Client: How does a binder grip a site made mostly of small or greasy side chains, with a few polar groups at its edge? The target is a Sel1 repeat family protein from Panagrolaimus sp. PS1159, and I have a 77-residue minibinder.

Target: MGGINEAQHALGLAYEYGIGINKDCQKAAKWYEKAVKKGFIASAYKLGELYSNGLGVEKSDIKAFYHFKFGADEGDTEAMINLANSYIIADGTEKL

Starting binder: DESGYIKVTDDSVDDFLVEMISLLLKGNRGLSLRILSEVIRQVREAKKKVGPKPVNVSKFRNYVVRVRRSVKKRLSQ

Co-folded model of the target and the binder:
Amino acid sequence: MGGINEAQHALGLAYEYGIGINKDCQKAAKWYEKAVKKGFIASAYKLGELYSNGLGVEKSDIKAFYHFKFGADEGDTEAMINLANSYIIADGTEKL
Amino acid sequence: DESGYIKVTDDSVDDFLVEMISLLLKGNRGLSLRILSEVIRQVREAKKKVGPKPVNVSKFRNYVVRVRRSVKKRLSQ
């Protein structure tokens, strides 16, 4: 049902920003990942941000690009903007 | 465990939080950061009072109902 993936995304936000709980970007990434697997596409943008900045995960422009592209392919406007920026500045796509 | 009790660990608390947030989202209002913060704090405070021992699931769900009423009241302001 639709509420579980949105709830997983919300818990990811809580861990990322320390909302009612101590900030823990590693757990944030885990919950965003679960939300994406259940179809909550907005979490892909958040995952891309975490990988782009190395927050709670090892910094990886390649993984950030992957998650932004996945979100953009599913129609997420925030992911489309960040995917475009990745093409302009990132080495994560190897060469352009 | 389905014996009517659950272990309250960090992982089981997070799973329970997902269930609670999902129930709040079924209220069809959206979830403000303030309400999310209050729900998480209240669930974590309940965990502190229970300690490491299993907690009665029915009591925990009744607590969720009270949290939902508090959230609904705030949304009507």

Consultant: It has to cover nonpolar surface without stranding polar groups. The binder's first helix lies against target I4, A7 and L11, with binder D14 hydrogen-bonding to target Y15 and forming a salt bridge with target K27. Its second helix covers the target loop of I19, G20 and I21. All structures and outcomes here are computed, not measured.

Client: Do the binder mutations L17A, L25I and S37R confer improved recognition of the target?

Consultant: Yes, predicted recognition improves, and this becomes the incumbent, the design each step builds on. In the first helix, I25 keeps leucine's contact with target E6 and A7, while A17 gives up a slight touch on target L11. In the second, R37 rests on target I19, as serine did. Binder R44 gains a hydrogen bond to target Y15, and the D14 salt bridge goes. No single mutation can take the credit.

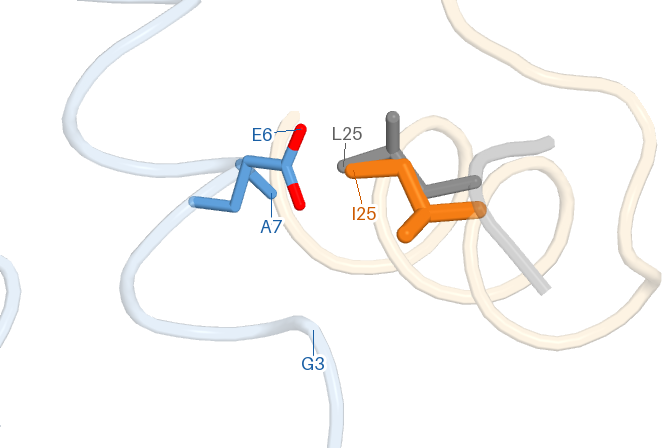
L25I beside target G3, E6 and A7, with the old side chain gray, the new one orange and target residues blue. These views use one predicted model apiece and draw its polar contacts as dashes; some don't hold up in repeat predictions, and the text doesn't count them.

Client: Are L33M, R37L and R41S likely to be harmful to binding?

Consultant: Yes, likely harmful, so the incumbent stays. M33 leaves target I19 for H9, A10 and L13, and L37 spreads from target I19 onto A10, L13 and A14. Position 41 still only grazes target G20. Binder V18 loses target L11 and binder L36 loses target I19, so the new greasy contacts may come at the cost of the original fit.

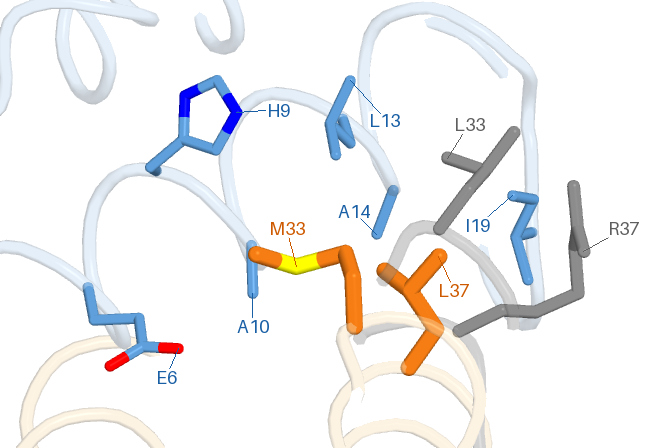
R37L and L33M near target A10, L13 and I19, with the old binder laid onto the new pose.

Client: Can you tell me whether S12L, S22Y and I35L damage the interface?

Consultant: No, they likely benefit binding, and all are carried forward. Y22 extends serine's contact with target I4 to G3, and binder I21 picks up target L11. A flat ring plausibly suits the backbone that glycine leaves exposed, though this step doesn't isolate it. Positions 12 and 35 have no lasting target contact before or after.

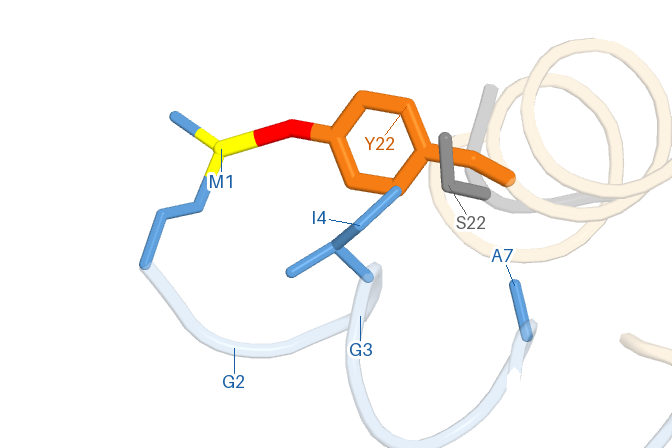
S22Y beside target G3, I4 and A7.

Client: Do D1S and Y63A improve recognition?

Consultant: Yes, predicted recognition improves greatly, giving a new incumbent. Neither the binder's N-terminal residue nor position 63, in its third helix, holds a target contact in either form. The contacts don't explain this gain.

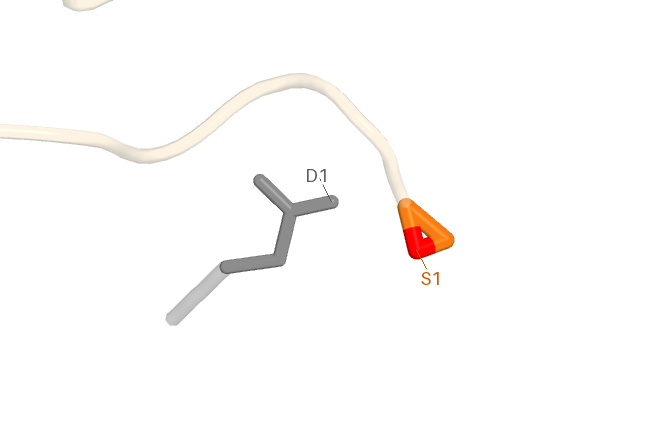
D1S, with the old binder laid onto the new pose and no target residue close enough to draw.

Client: Are V18Q, L31V and R37Y likely to hurt binding?

Consultant: Yes, likely very harmful, and they are dropped. The variant has no reliable pose, so only the old contacts can guide us. V18 sits against target Q8, L11 and W31, where glutamine might bury an unsatisfied amide. Binder loop residue L31 skims target A10, and R37 lies on target I19, so those mutations could also contribute.

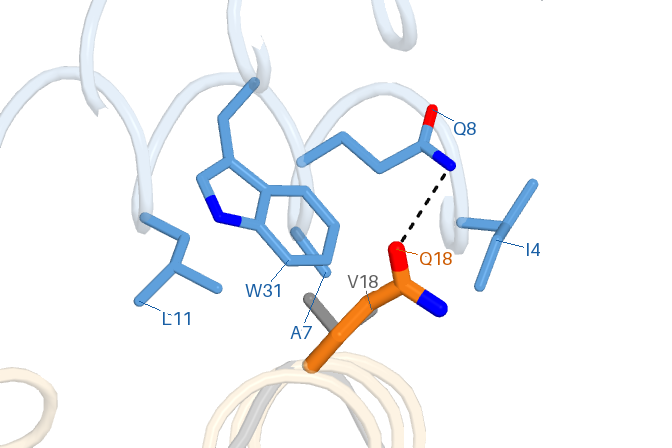
V18Q among target I4, Q8, L11 and W31.

Client: Would D14F, Y22I and I25Y damage the interface?

Consultant: Yes, binding likely suffers badly, with no trustworthy placement, so the incumbent stands. D14 lies against target L11, Y15 and W31, and phenylalanine cannot keep its hydrogen bond to Y15. Y22I removes the ring from target G3 and I4, while I25Y may crowd target E6 and A7.

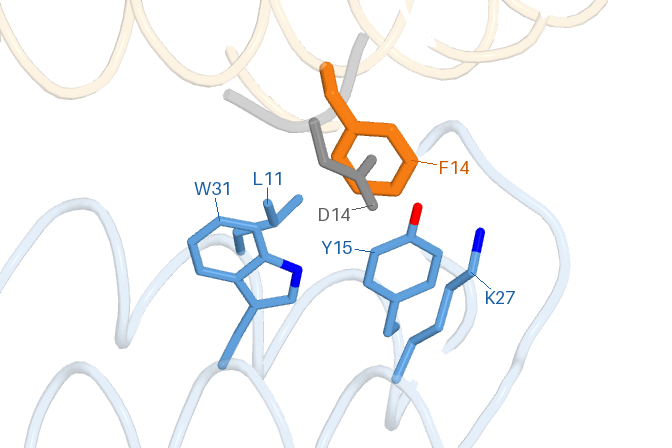
D14F near target L11, Y15, K27 and W31, with the variant laid onto the earlier pose.

Client: Do Y22S, I25R and P54H give better recognition?

Consultant: No, predicted recognition worsens sharply and the pose becomes uncertain, so none is kept. Serine at 22 was compatible with the starting pose, which casts more suspicion on I25R: a long, charged side chain replaces compact packing on target E6 and A7. P54, in a binder loop, has no steady target contact, but could matter to the fold.

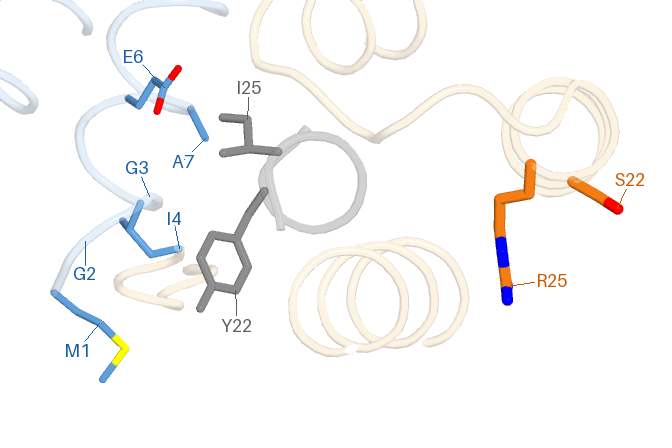
Y22S and I25R near target G3, I4, E6 and A7, with the variant laid onto the earlier pose.

Client: Are R44S and K59D likely to be harmful?

Consultant: Yes, binding is predicted to weaken, and the incumbent remains. R44, in the second helix, leans on target I21, whereas serine only brushes target G20 and I21. Binder R41 also loses target G20. Yet binder D14 gains a hydrogen bond to target W31, and binder A17 meets target L11. Position 59 reverses charge in the third helix, without target contact. The contacts leave the cause unsettled.

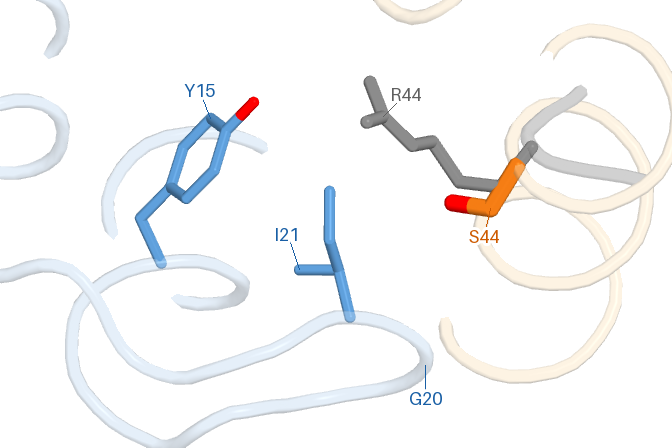
R44S beside target Y15, G20 and I21.

Client: Can you say whether D14A, I21F and L33F damage the interface?

Consultant: Yes, binding likely suffers severely, and they are discarded. No dependable pose emerges. Alanine cannot make D14's hydrogen bond to target Y15. Binder I21 fits against target A7 and L11, and L33 against target I19, and a rigid ring may be too bulky at either place.

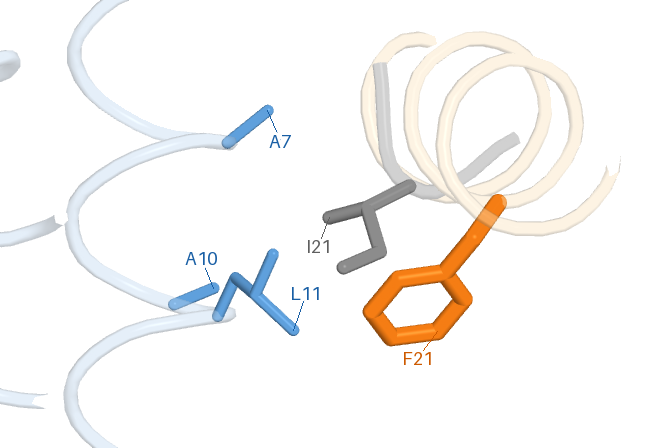
I21F near target A7, A10 and L11, with the variant laid onto the earlier pose.

Client: Do R44S, A46M and V64K confer improved recognition?

Consultant: Yes, predicted recognition improves, and this is the new incumbent. S44 again loosens the contact with target I21, and again D14 bonds to target W31 and A17 reaches target L11. Positions 46 and 64 make no steady target contact. Since R44S appears in both a loss and a gain, its companions probably decide the difference, in ways the contacts don't reveal.

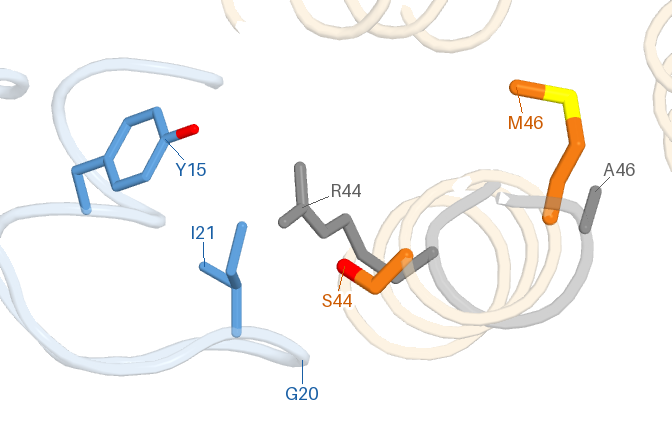
R44S and A46M, with target Y15, G20 and I21.

Client: Are N28G, R34K and K49A likely to harm binding?

Consultant: No, likely neutral, and the incumbent is retained. Position 28 is in a binder loop, and 34 and 49 are in the second helix. None engages the target in either form, which fits the result.

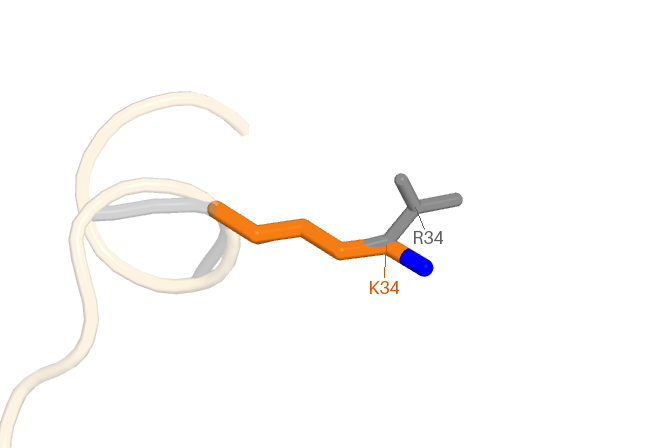
R34K, with no target residue close enough to draw.

Client: Would Y22F, K26E and L31D damage the interface?

Consultant: Yes, binding likely suffers greatly, so they are not adopted. F22 still covers target G3 and I4. The new acids at 26 and 31 lose light contacts with target M1 and A10 respectively, and binder L36 comes off target I19. Salt bridging from binder D14 to target K27 and hydrogen bonding from binder K47 to target Y15 don't compensate. The acids may be unwelcome beside this nonpolar patch and target E6.

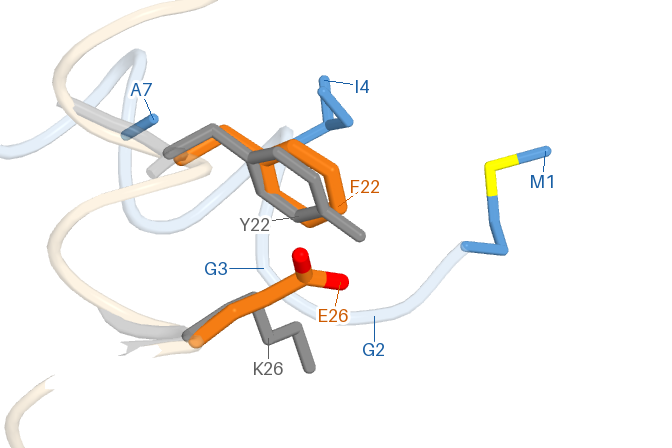
Y22F and K26E near target M1, G3 and I4.

Client: Do D11K, D14K and L33F improve recognition?

Consultant: No, predicted recognition is far worse, with no credible pose, and the incumbent stays. D14 accepts hydrogen bonds from target Y15 and W31. Lysine cannot do that, and brings positive charge near target K27. D11 has no steady contact, though its reversal may add repulsion. L33F, over target I19, again clouds the blame.

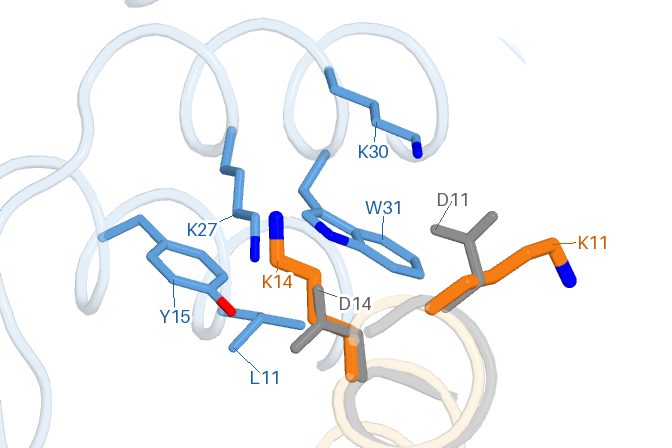
D14K and D11K near target Y15, K27, K30 and W31, with the variant laid onto the earlier pose.

Client: Are R34K, I40V and S44R likely to be harmful?

Consultant: No, likely neutral, so nothing is carried forward. The shorter V40 still rests on target G20 and I21, and K34 stays clear of the target. Restoring R44 firms up contact with target I21 without evident benefit, suggesting that this contact is dispensable.

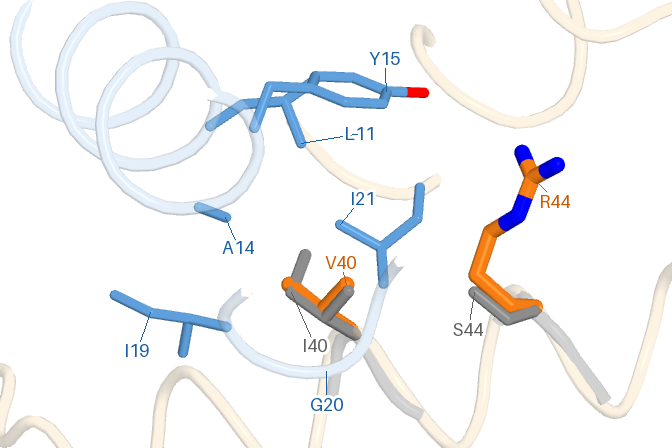
I40V and S44R near target Y15, I19, G20 and I21.

Client: Can you tell me whether S32D and I40V damage the interface?

Consultant: No, binding likely holds, and the incumbent is unchanged. V40 keeps target G20 and I21 and also meets A14, so either branched hydrophobe seems adequate. Position 32, in a binder loop, has no lasting contact as serine or aspartate.

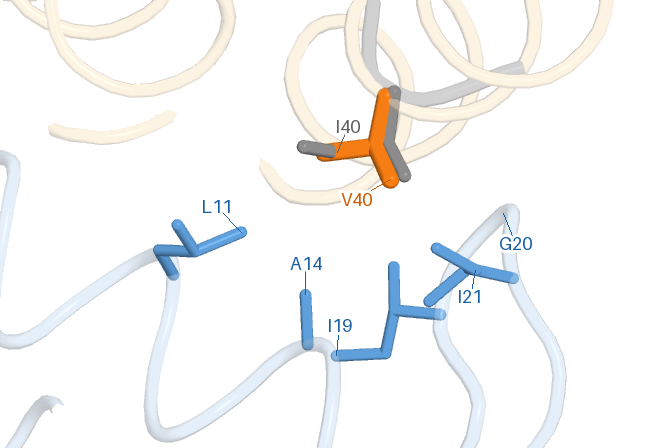
I40V beside target A14, G20 and I21.

Client: Do Y22F, L36M and S44H confer improved recognition?

Consultant: No, predicted recognition is about the same, and we keep the incumbent. F22 retains target G3 and I4, M36 retains target A10 and I19, and H44 settles on target I21. The tyrosine hydroxyl looks unnecessary, which points to K26E or L31D in the earlier loss involving Y22F.

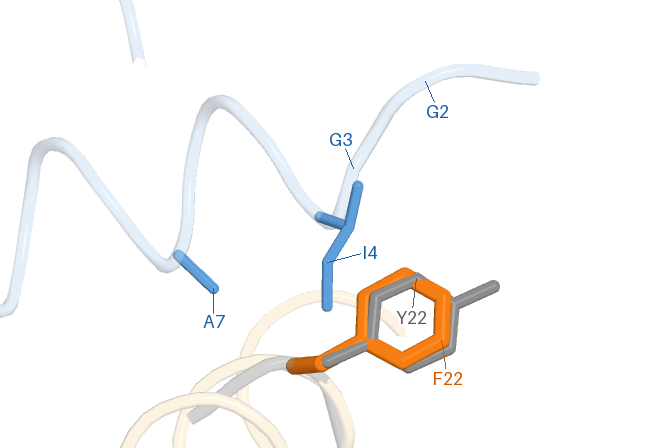
Y22F beside target G3, I4 and A7.

Client: Are D15I and R37I likely to hurt binding?

Consultant: Yes, likely harmful, so both are dropped. Position 15 still only skims target W31, and I37 lies on target I19 as arginine did. The contacts don't explain the loss, though both mutations trade a charge for a hydrophobe without finding new partners.

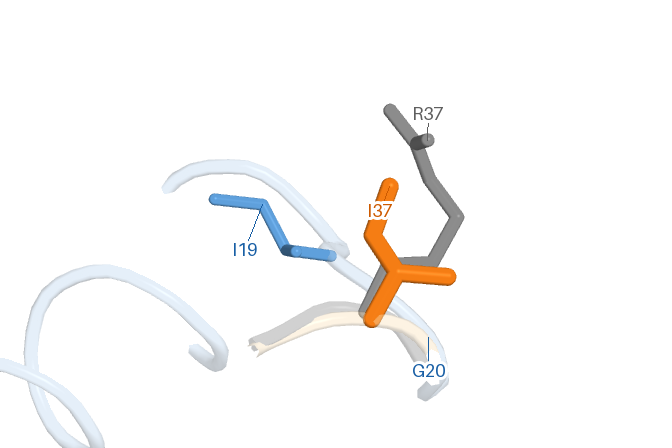
R37I beside target I19 and G20.

Client: Would N28G and V65N damage the interface?

Consultant: No, binding likely holds, and the incumbent stands. Neither the loop position nor the third-helix position has a steady target contact before or after.

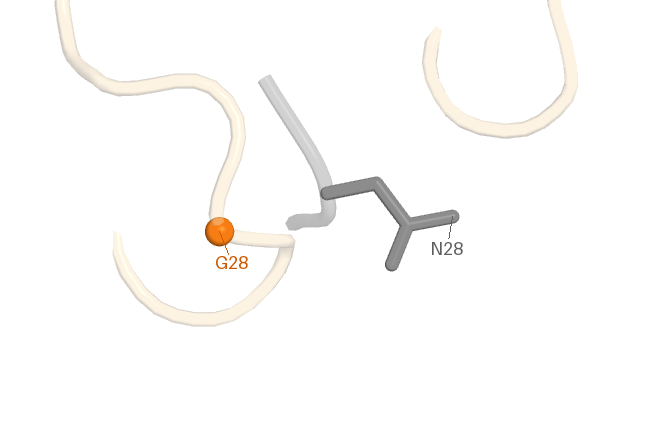
N28G, with no target residue close enough to draw.

Client: Which design comes out best?

Consultant: The incumbent formed by adding R44S, A46M and V64K. It also carries L17A, L25I, S37R, S12L, S22Y, I35L, D1S and Y63A. It is predicted to bind far better than the start, with a confidently modelled interface.

Final binder: SESGYIKVTDDLVDDFAVEMIYLLIKGNRGLSLRLLREVIRQVSEMKKKVGPKPVNVSKFRNAKVRVRRSVKKRLSQ

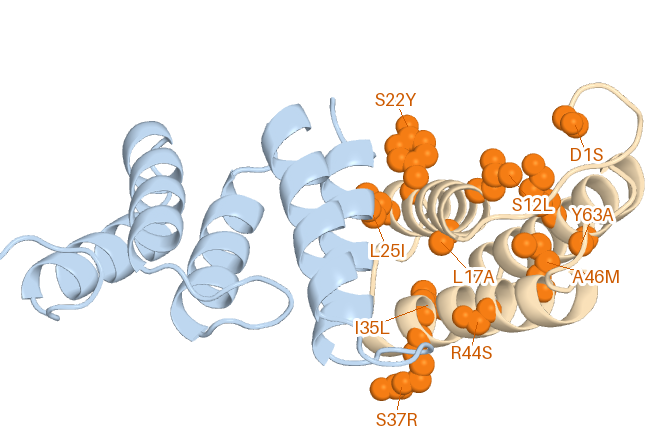
The whole final complex, with the target pale blue, the binder pale orange and side chains that differ from the start as orange spheres.

Client: So what does this target want from a binder?

Consultant: The predictions favor a nonpolar face with an acidic edge. On the first helix, binder D14 hydrogen-bonds to target Y15 and W31, and binder D10 pairs with target K27. Compact hydrophobes at binder 18, 21 and 25 cover the target stretch from E6 to L11, and tyrosine or phenylalanine at 22 covers target G3 and I4. On the second helix, L33, leucine or methionine at 36, R37, and isoleucine or valine at 40 enclose the target's I19 to I21 loop. Position 44 accepts serine, arginine or histidine.

The predictions disfavor replacing D14, a polar residue at 18, bulkier side chains at 21, 25 or 33, hydrophobic substitutes for R37, and acids at 26 and 31 together. These warnings come from grouped mutations, so each is an inference. Positions away from the target deserve attention too, since a large predicted gain comes from a pair with no steady target contact.